# Designing a minibinder against an AraC effector-binding domain

The target is an AraC effector-binding domain-containing protein from an unclassified Cellulomonas, and the sequence used here may be a single domain of it.

Target sequence: MTTEEIAREVRAEQQVAVVCGRMTTEQLPGFLGGAFGEVMATVAAQGRHVAGMPFGRYVPAGDGTFDVEAGFPVDAPVVAQGRVAPSTLPGGPAVSVVHRGSYDTVAAAYELLLRSVSEAGAEPAGAPWESYLDEPGVPEPRTEVVLPYTDRPAGA

Starting binder, 68 residues: SKEEARRKLRELARRLRKRSKVDYSPLMIFEGGDELNALVRSEFLEEVKEFIREHGLEKYFANVVELR

The predicted pose of the binder on its target:
């Protein structure tokens, strides 16, 4: 593994097409494979184009499961069809880092970003997400983790 | 076979990576059901489609989708 360098930038809002579900970590690989394929098929059928790498946004549900959004950025919103729905990734200030390593080690990237935002006196402005920069099966896949944040109001 | 098709396309992805100026994969393969789906950066789309045709792999792919 290599040392990650945190980037701080303002991002544009992104239109995305996603499949959503709630599941355990063990169920995730099966869900993602189907979700990405289904989103790609829908985007193509509706004359849209994929505009970025596949991504997942994960929110713990508190019972050992996660709410999962998995899909792709798109150049125009899709019309909801089957399990595929339009959504957005928020614009605005964000920190990010590229993690190189197996997916079961990605938690370190989330912790790093959360610490960075906290140490800057800011707070998260929504759920973090991760983008997959390499195809499945490479030895040390790269995963970009993004955490949107907002500065704390004066006197908070 | 589907596994052999995936392997051939993964090898192609590695070759295309060496020609790419950006630091992310130019060709990604996803499995959905019994068929494969490919996401391909615009600059390599026609080359990837031709590779699939030349190697008789069309029957393994449901979609070849352009990343713009």
């Amino acid at each position: 593994m290599t040392t990650e360098e945190i980037a701080r930038e303002v991002r544009a809002e992104q239109q995305v097409a996603v499949v959503c579900g709630r599941m355990t970590t063990e169920q995730l690989p099966g869900f993602l494979g189907g979700a990405f394929g289904e989103v790609m098929a829908t985007v193509a059928a509706q004359g849209r184009h994929v505009a970025g790498m596949p991504f997942g946004r994960y929110v713990p549900a508190g019972d050992g499961t996660f709410d999962v959004e998995a899909g792709f950025p798109v150049d125009a919103p899709v019309v909801a069809q089957g399990r595929v729905a339009p959504s957005t990734l928020p614009g605005g200030p964000a920190v990010s880092v590229v993690h190189r390593g197996s997916y079961d080690t990605v938690a370190a990237a989330y912790e790093l970003l959360l610490r960075s935002v906290s140490e800057a006196g800011a707070e998260p402005a929504g759920a973090p997400w991760e983008s997959y920069l390499d195809e499945p099966g490479v030895p040390e896949p790269r995963t970009e983790v993004v955490l949107p944040y907002t500065d704390r109001p004066a006197g908070a | 076979s589907k596994e052999e098709a995936r392997r051939k396309l993964r090898e192609l992805a590695r070759r295309l990576r060496k020609r790419s100026k950006v630091d992310y994969s130019p060709l990604m393969i996803f499995e959905g059901g019994d068929e494969l789906n490919a996401l391909v950066r615009s600059e390599f789309l026609e080359e990837v489609k031709e590779f699939i045709r030349e190697h008789g792999l069309e029957k393994y792919f449901a979609n070849v989708v352009e990343l713009r």

The target's site includes a helix bearing Gly33, Gly34, Phe36, Gly37, Met40 and Ala41, a largely nonpolar loop surface formed by His49 to Pro54 and Phe72, and a more polar edge around Asp134, Glu135 and Arg142.

All effects on binding described here come from structure prediction rather than experiment, as do the structures themselves. Each candidate is made from the best design so far, and its substitutions are kept only if it improves on that design.

## The binder's strands and the helix beside them

The first candidate carries Asn37Asp, in the binder's second strand, where Asn37 rests against the target's Met40. With this substitution in place, the target is predicted to be engaged far worse than by the starting design. No reliable bound arrangement emerges. Aspartate is about the size of asparagine, so the likely problem is a negative charge beside a nonpolar surface.

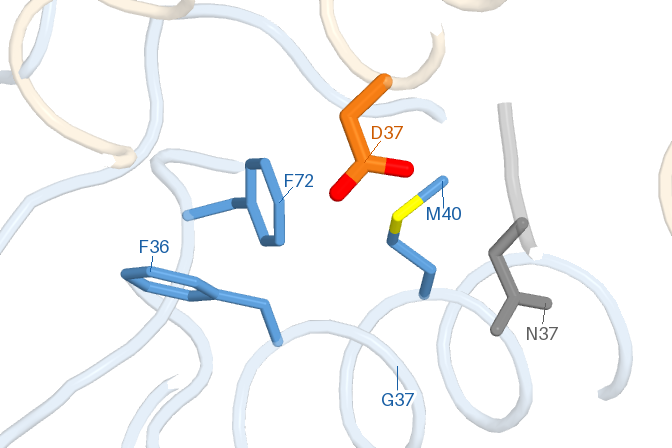
Asn37Asp overlaid on the earlier pose near target Gly37 and Met40, with the old side chain gray, the new one orange and target residues blue. Each close-up shows one of several predicted models, with close polar atoms joined by dashes; the description keeps to bonds found in a majority of the models.

Leu27Ser changes a first-strand residue that only grazes the target's Glu135. The result is a far looser predicted binder than the starting design, with no dependable placement on the target. So slight a contact does not explain this; leucine may instead support the binder's own fold.

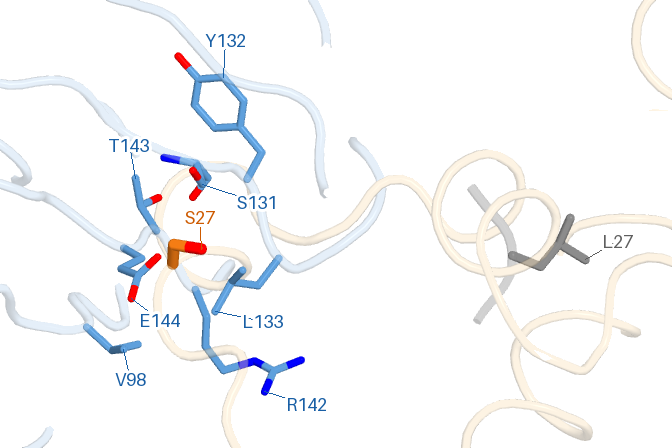
Leu27Ser overlaid on the earlier pose, near target Tyr132, Leu133 and Arg142.

Asn63Gln lengthens a third-strand side chain that lies against the target's Ala41. Versus the starting design, this candidate is predicted to bind far better, and it becomes the best design so far. Gln63 hydrogen-bonds to the backbone of target Gly37 and Ala41 and contacts Met40 as well as Ala41. The extra methylene probably brings the amide within reach of the helix backbone.

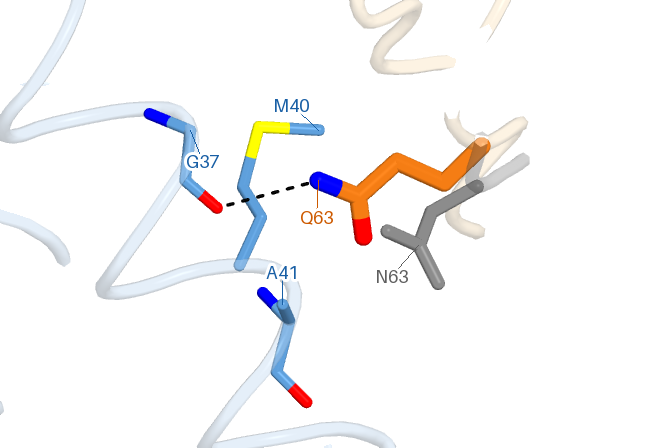
Asn63Gln with target Gly37, Met40 and Ala41.

Glu31Ile replaces a first-strand residue that brushes the target's Gly33 and Gly34. With isoleucine in place, modelled engagement is about as good as in the best design so far, so Glu31 stays. The new side chain makes the same marginal contact, suggesting that neither contributes much.

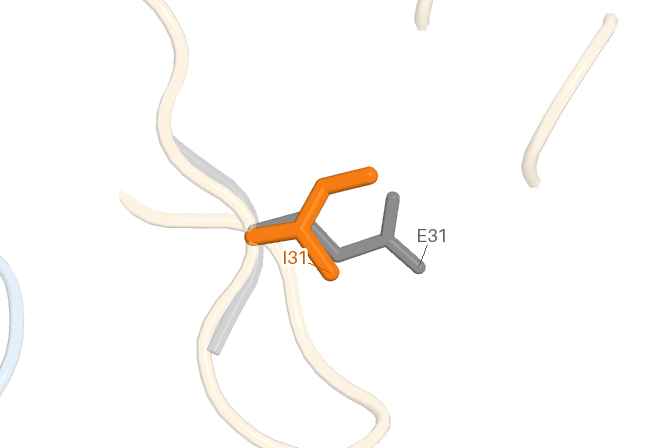
Glu31Ile, with no target residue close enough to be drawn.

Ala38Arg and Leu67Ile come together. Ala38, in the second strand, scarcely reaches the target's Met40, while Leu67, in the third, lies on target Val50, Ala51 and Gly52. The pair yields a far looser computed binder than the best design so far, and no convincing complex forms. The long, charged arginine or the beta-branched isoleucine might fit poorly, but their effects cannot be separated.

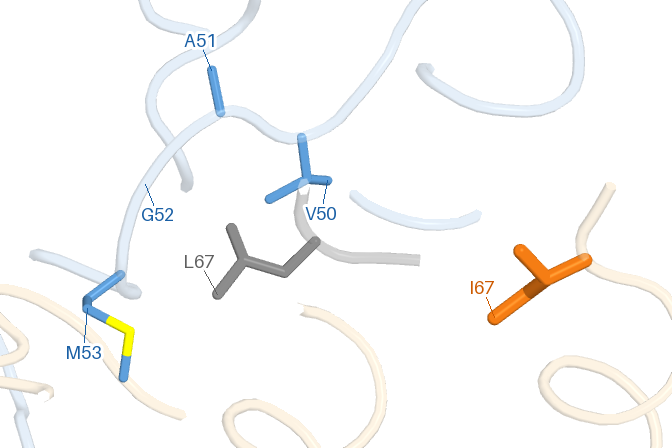
Leu67Ile overlaid on the earlier pose, with target Val50, Ala51 and Gly52.

Arg10His, in the first helix, is paired with Ile29Met, in the first strand. Both original residues lightly touch the target's Glu135 and Pro136, and Arg10 also skims target Gly137 and Val138. Versus the best design so far, the pair is expected to bind far worse. The binder's placement becomes uncertain, and these faint contacts reveal neither the cause nor which substitution is responsible.

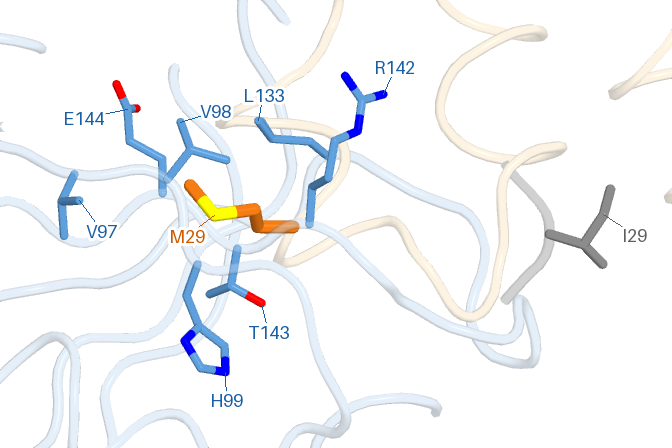
Ile29Met overlaid on the earlier pose, near target Val98, Leu133 and Arg142.

## Backbone contacts with the target's loops

Arg10Val is combined with Ser25Val. Arg10 skims the target's Glu135 to Val138, while the loop residue Ser25 shares a backbone hydrogen bond with target Leu133. With both valines in place, predicted engagement roughly matches the best design so far, and neither is kept.

Val10 has no steady target contact, and Val25 only brushes target Met53 and Leu133 to Glu135, without the hydrogen bond. Binder Tyr24 leaves target Met53, but binder Arg6 gains a salt bridge to target Glu135, which may offset the losses.

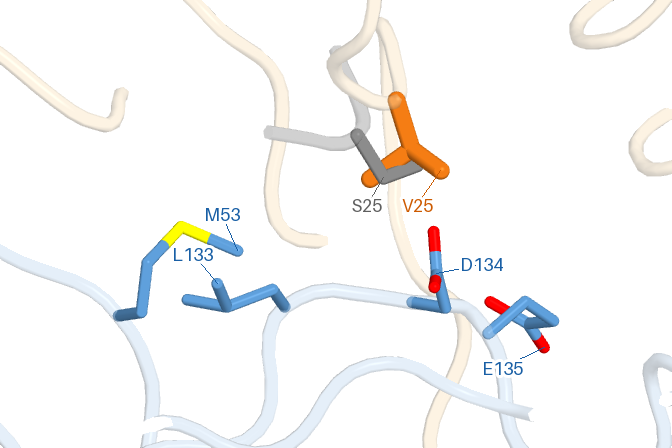
Ser25Val with target Met53, Leu133, Asp134 and Glu135.

Leu67Tyr puts an aromatic ring where leucine meets the target's Val50, Ala51 and Gly52. The resulting binder is predicted to be looser than the best design so far. Tyr67 contacts target Val50 and Met53, and binder Asn37 gains contact with target Gly37. However, binder Arg68 loses its hydrogen bonds to target His49 and the Val50 backbone, so the ring probably displaces the end of the chain.

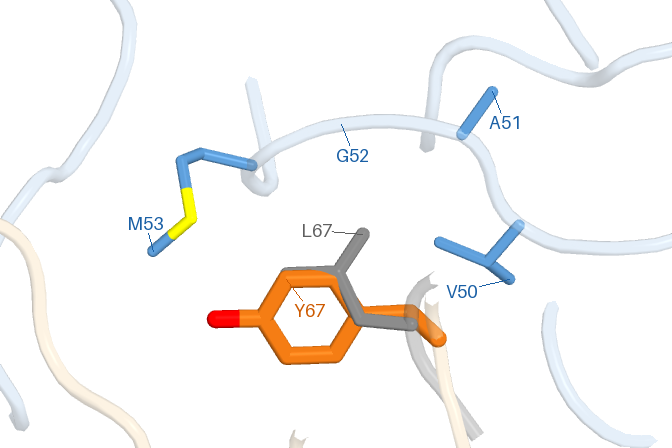
Leu67Tyr with target Val50, Ala51, Gly52 and Met53.

## Along the target's helix

Gly32Asp and Val65Gly are tried together. Gly32, in the first strand, grazes the target's Gly33 and Gly34, and Val65, in the third, rests on target Met40. Versus the best design so far, the pair binds better in the model, and both substitutions are carried forward.

Asp32 now sits against target Gly34, while Gly65 hardly reaches Met40. A side chain at position 32 may fill space over the target's glycines, or removing valine may ease crowding, but neither substitution can be credited alone.

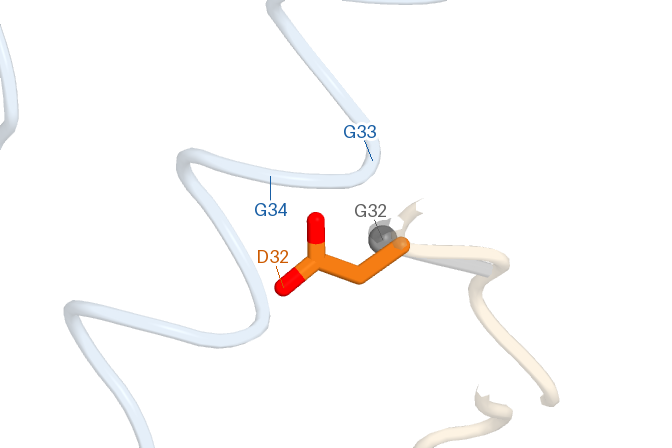
Gly32Asp with target Gly33 and Gly34.

Gln63Ile replaces the residue that hydrogen-bonds to the backbone of target Gly37 and Ala41 and lies against Met40 and Ala41. With isoleucine in place, the target is predicted to be engaged worse than by the best design so far. The packing remains, but the hydrogen bonds disappear, as does one from binder Arg10 to the backbone of target Pro136. This supports the idea that position 63 needs polarity as well as reach.

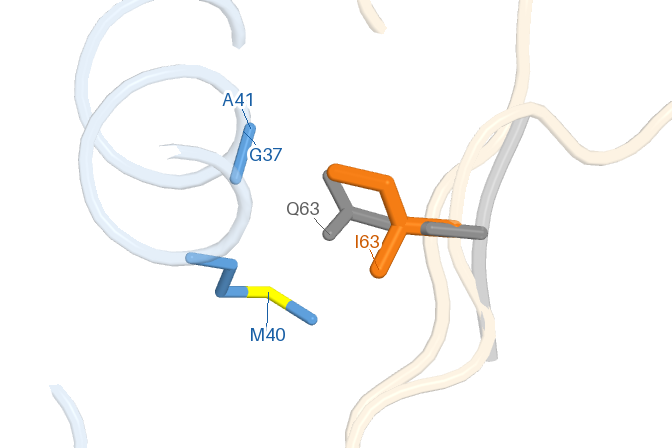
Gln63Ile with target Gly37, Met40 and Ala41.

## Around the polar edge

Arg17Lys accompanies Asp23Gln. Arg17, in the first helix, forms salt bridges with the target's Asp134 and Glu135, close to the like charge of target Arg142. Asp23, in a loop, holds that arginine through a salt bridge and a backbone hydrogen bond.

This candidate is a far looser predicted binder than the best design so far, without a trustworthy bound position. Glutamine lacks aspartate's charge, and lysine lacks arginine's broad hydrogen-bonding group, so either or both may disrupt the network.

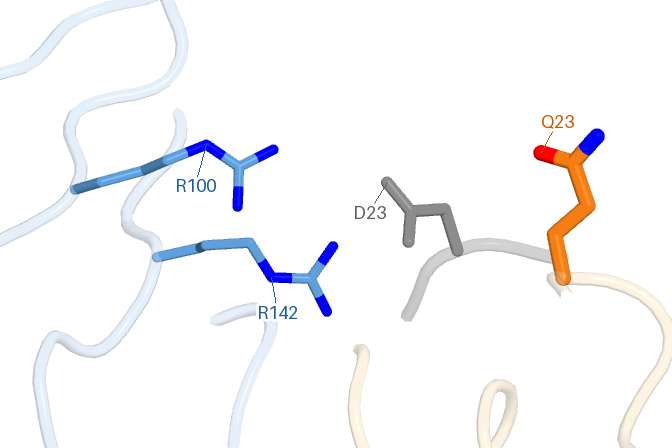
Asp23Gln overlaid on the earlier pose, with target Arg100 and Arg142.

Tyr24Arg changes a loop residue that lies on the target's Met53 and Leu133. Versus the best design so far, it is predicted to bind better, and it is kept. Arg24 retains only the Met53 contact, and binder Arg10 loses its hydrogen bond to target Pro136. These contacts do not explain the gain, although longer-range attraction to the target's acidic residues is possible.

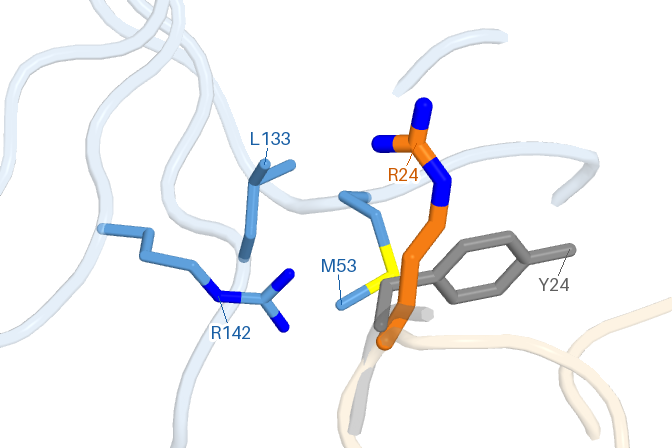
Tyr24Arg with target Met53, Leu133 and Arg142.

## The glycine patch and the nonpolar surface

Asp32Tyr enlarges the side chain resting on the target's Gly34. With tyrosine in place, computed engagement is worse than in the best design so far. Tyr32 covers target Gly33 and Gly34, and binder Arg24 reaches target Leu133, but binder Asn37 loses contact with target Gly37. The ring may shift the strands against the helix, or the lost charge may matter.

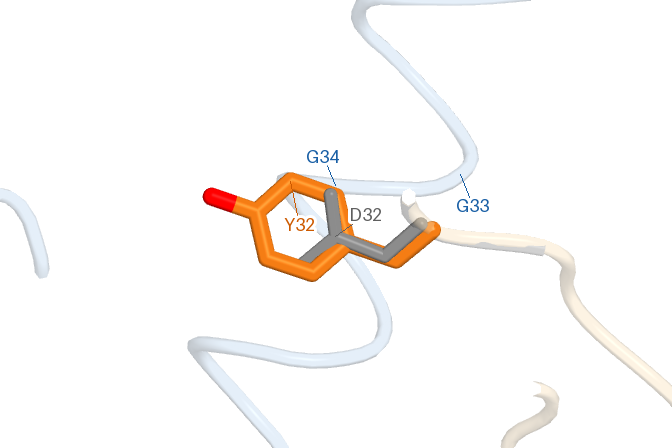
Asp32Tyr with target Gly33 and Gly34.

Leu39His alters a second-strand residue nestled among the target's Met40, Val50 and Phe72. The resulting binder is expected to be far looser than the best design so far. His39 keeps Val50 and Phe72 but loses Met40. Again binder Arg24 gains target Leu133, and binder Asn37 loses target Gly37. Placing a polar imidazole among nonpolar side chains is probably costly.

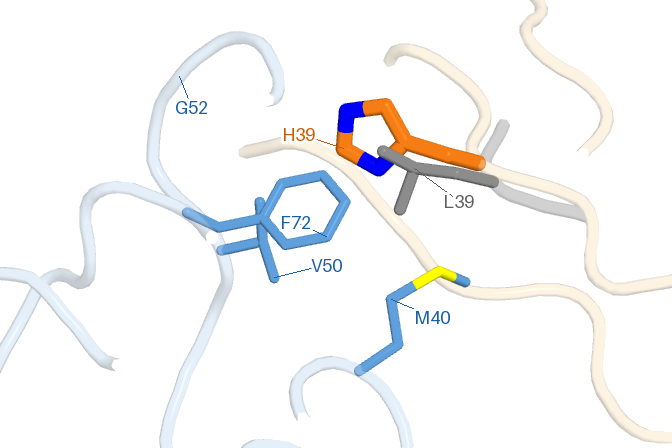
Leu39His with target Met40, Val50 and Phe72.

Leu39Phe offers the same target cluster a larger, nonpolar ring. Versus the best design so far, it is predicted to bind worse. Phe39 keeps leucine's partners and adds target Pro54, and binder Arg24 gains target Leu133. Yet binder Met28 loses target Met53 and Asp134, and binder Asn37 loses target Gly37. Phenylalanine seems to suit the chemistry better than histidine, while its bulk disturbs neighbouring contacts.

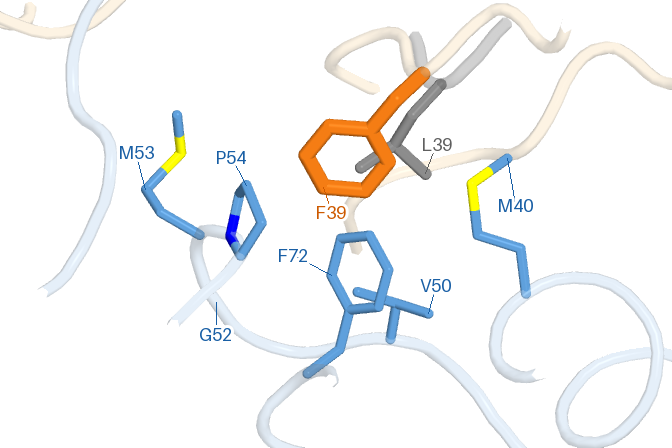
Leu39Phe with target Met40, Val50, Pro54 and Phe72.

Met28Lys changes a first-strand residue that spans the target's Met53, Pro54, Asp134 and Glu135. With lysine in place, predicted engagement is far worse than in the best design so far. Lys28 makes no consistent target contact. Despite the nearby acids, this position apparently calls for an uncharged side chain that can shed water and pack closely.

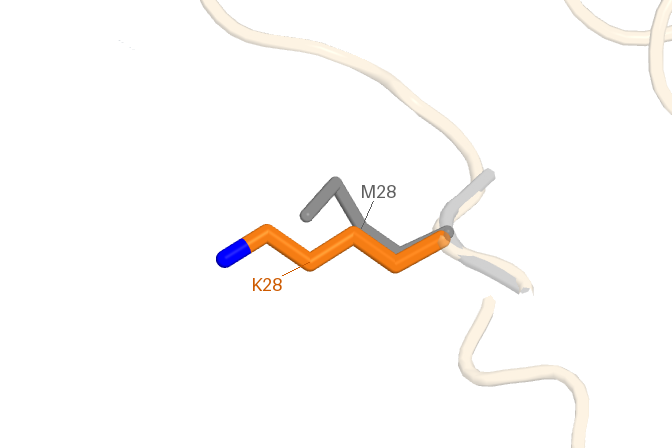
Met28Lys with the old binder overlaid on the new pose and no target residue close enough to be drawn.

Leu67Lys replaces the leucine lying on the target's Val50, Ala51 and Gly52. The result is predicted to be about as tight a binder as the best design so far, so leucine stays. Lys67 contacts target Val50, Gly52 and Met53. Its flexible hydrocarbon stem probably stands in for leucine while its charged tip stays in water.

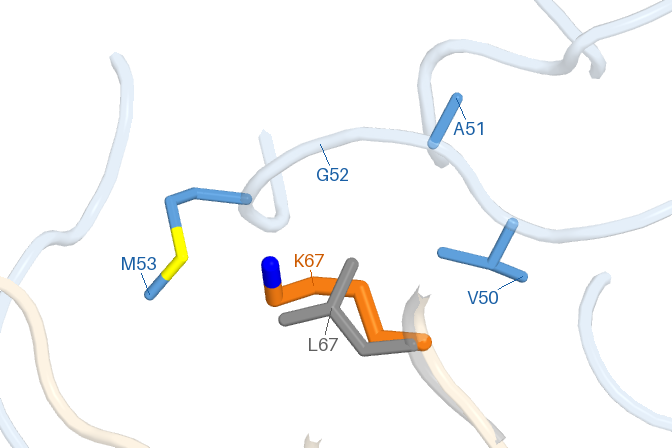
Leu67Lys with target Val50, Ala51, Gly52 and Met53.

## The whole interface

The best design overall carries Tyr24Arg, Gly32Asp, Asn63Gln and Val65Gly. It is predicted to bind far better than the starting design, and its interface is modelled with confidence.

Final sequence: SKEEARRKLRELARRLRKRSKVDRSPLMIFEDGDELNALVRSEFLEEVKEFIREHGLEKYFAQVGELR

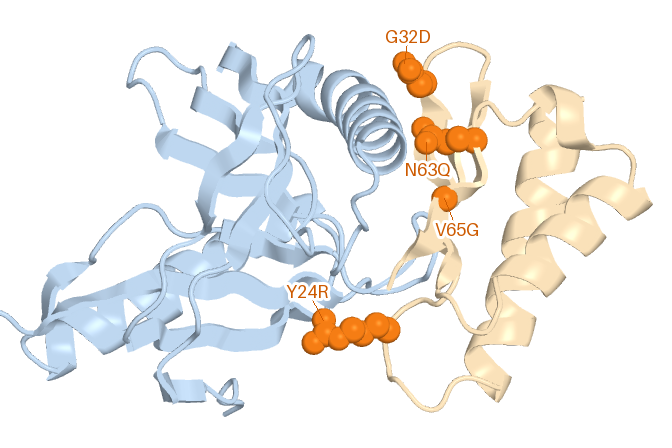
The final complex, with the target pale blue, the binder pale orange and side chains that differ from the start as orange spheres.

The predictions favor a nonpolar centre, with binder Met28 on target Met53 and Pro54, and binder Leu39 among target Met40, Val50 and Phe72. Binder Phe30, which is never varied, joins them against target Phe36, Met40, Pro54 and Phe72.

Around that centre, they favor well-placed polar groups, most clearly Gln63 reaching the target's helix backbone. Binder Arg17 and Asp23 pair with target Asp134 and Arg142, while binder Ser25 and Arg68 make backbone hydrogen bonds with target Leu133 and Val50, respectively. Arginine is preferred to tyrosine at binder position 24, Asp32 and Gly65 are favored as a pair, and position 67 accepts leucine or lysine.

On the binder, the predictions argue against lysine at 28, aspartate at 37, isoleucine at 63, aromatic rings at 32, 39 or 67, and changing Arg17 and Asp23 together. They also favor keeping Leu27, even though it hardly meets the target.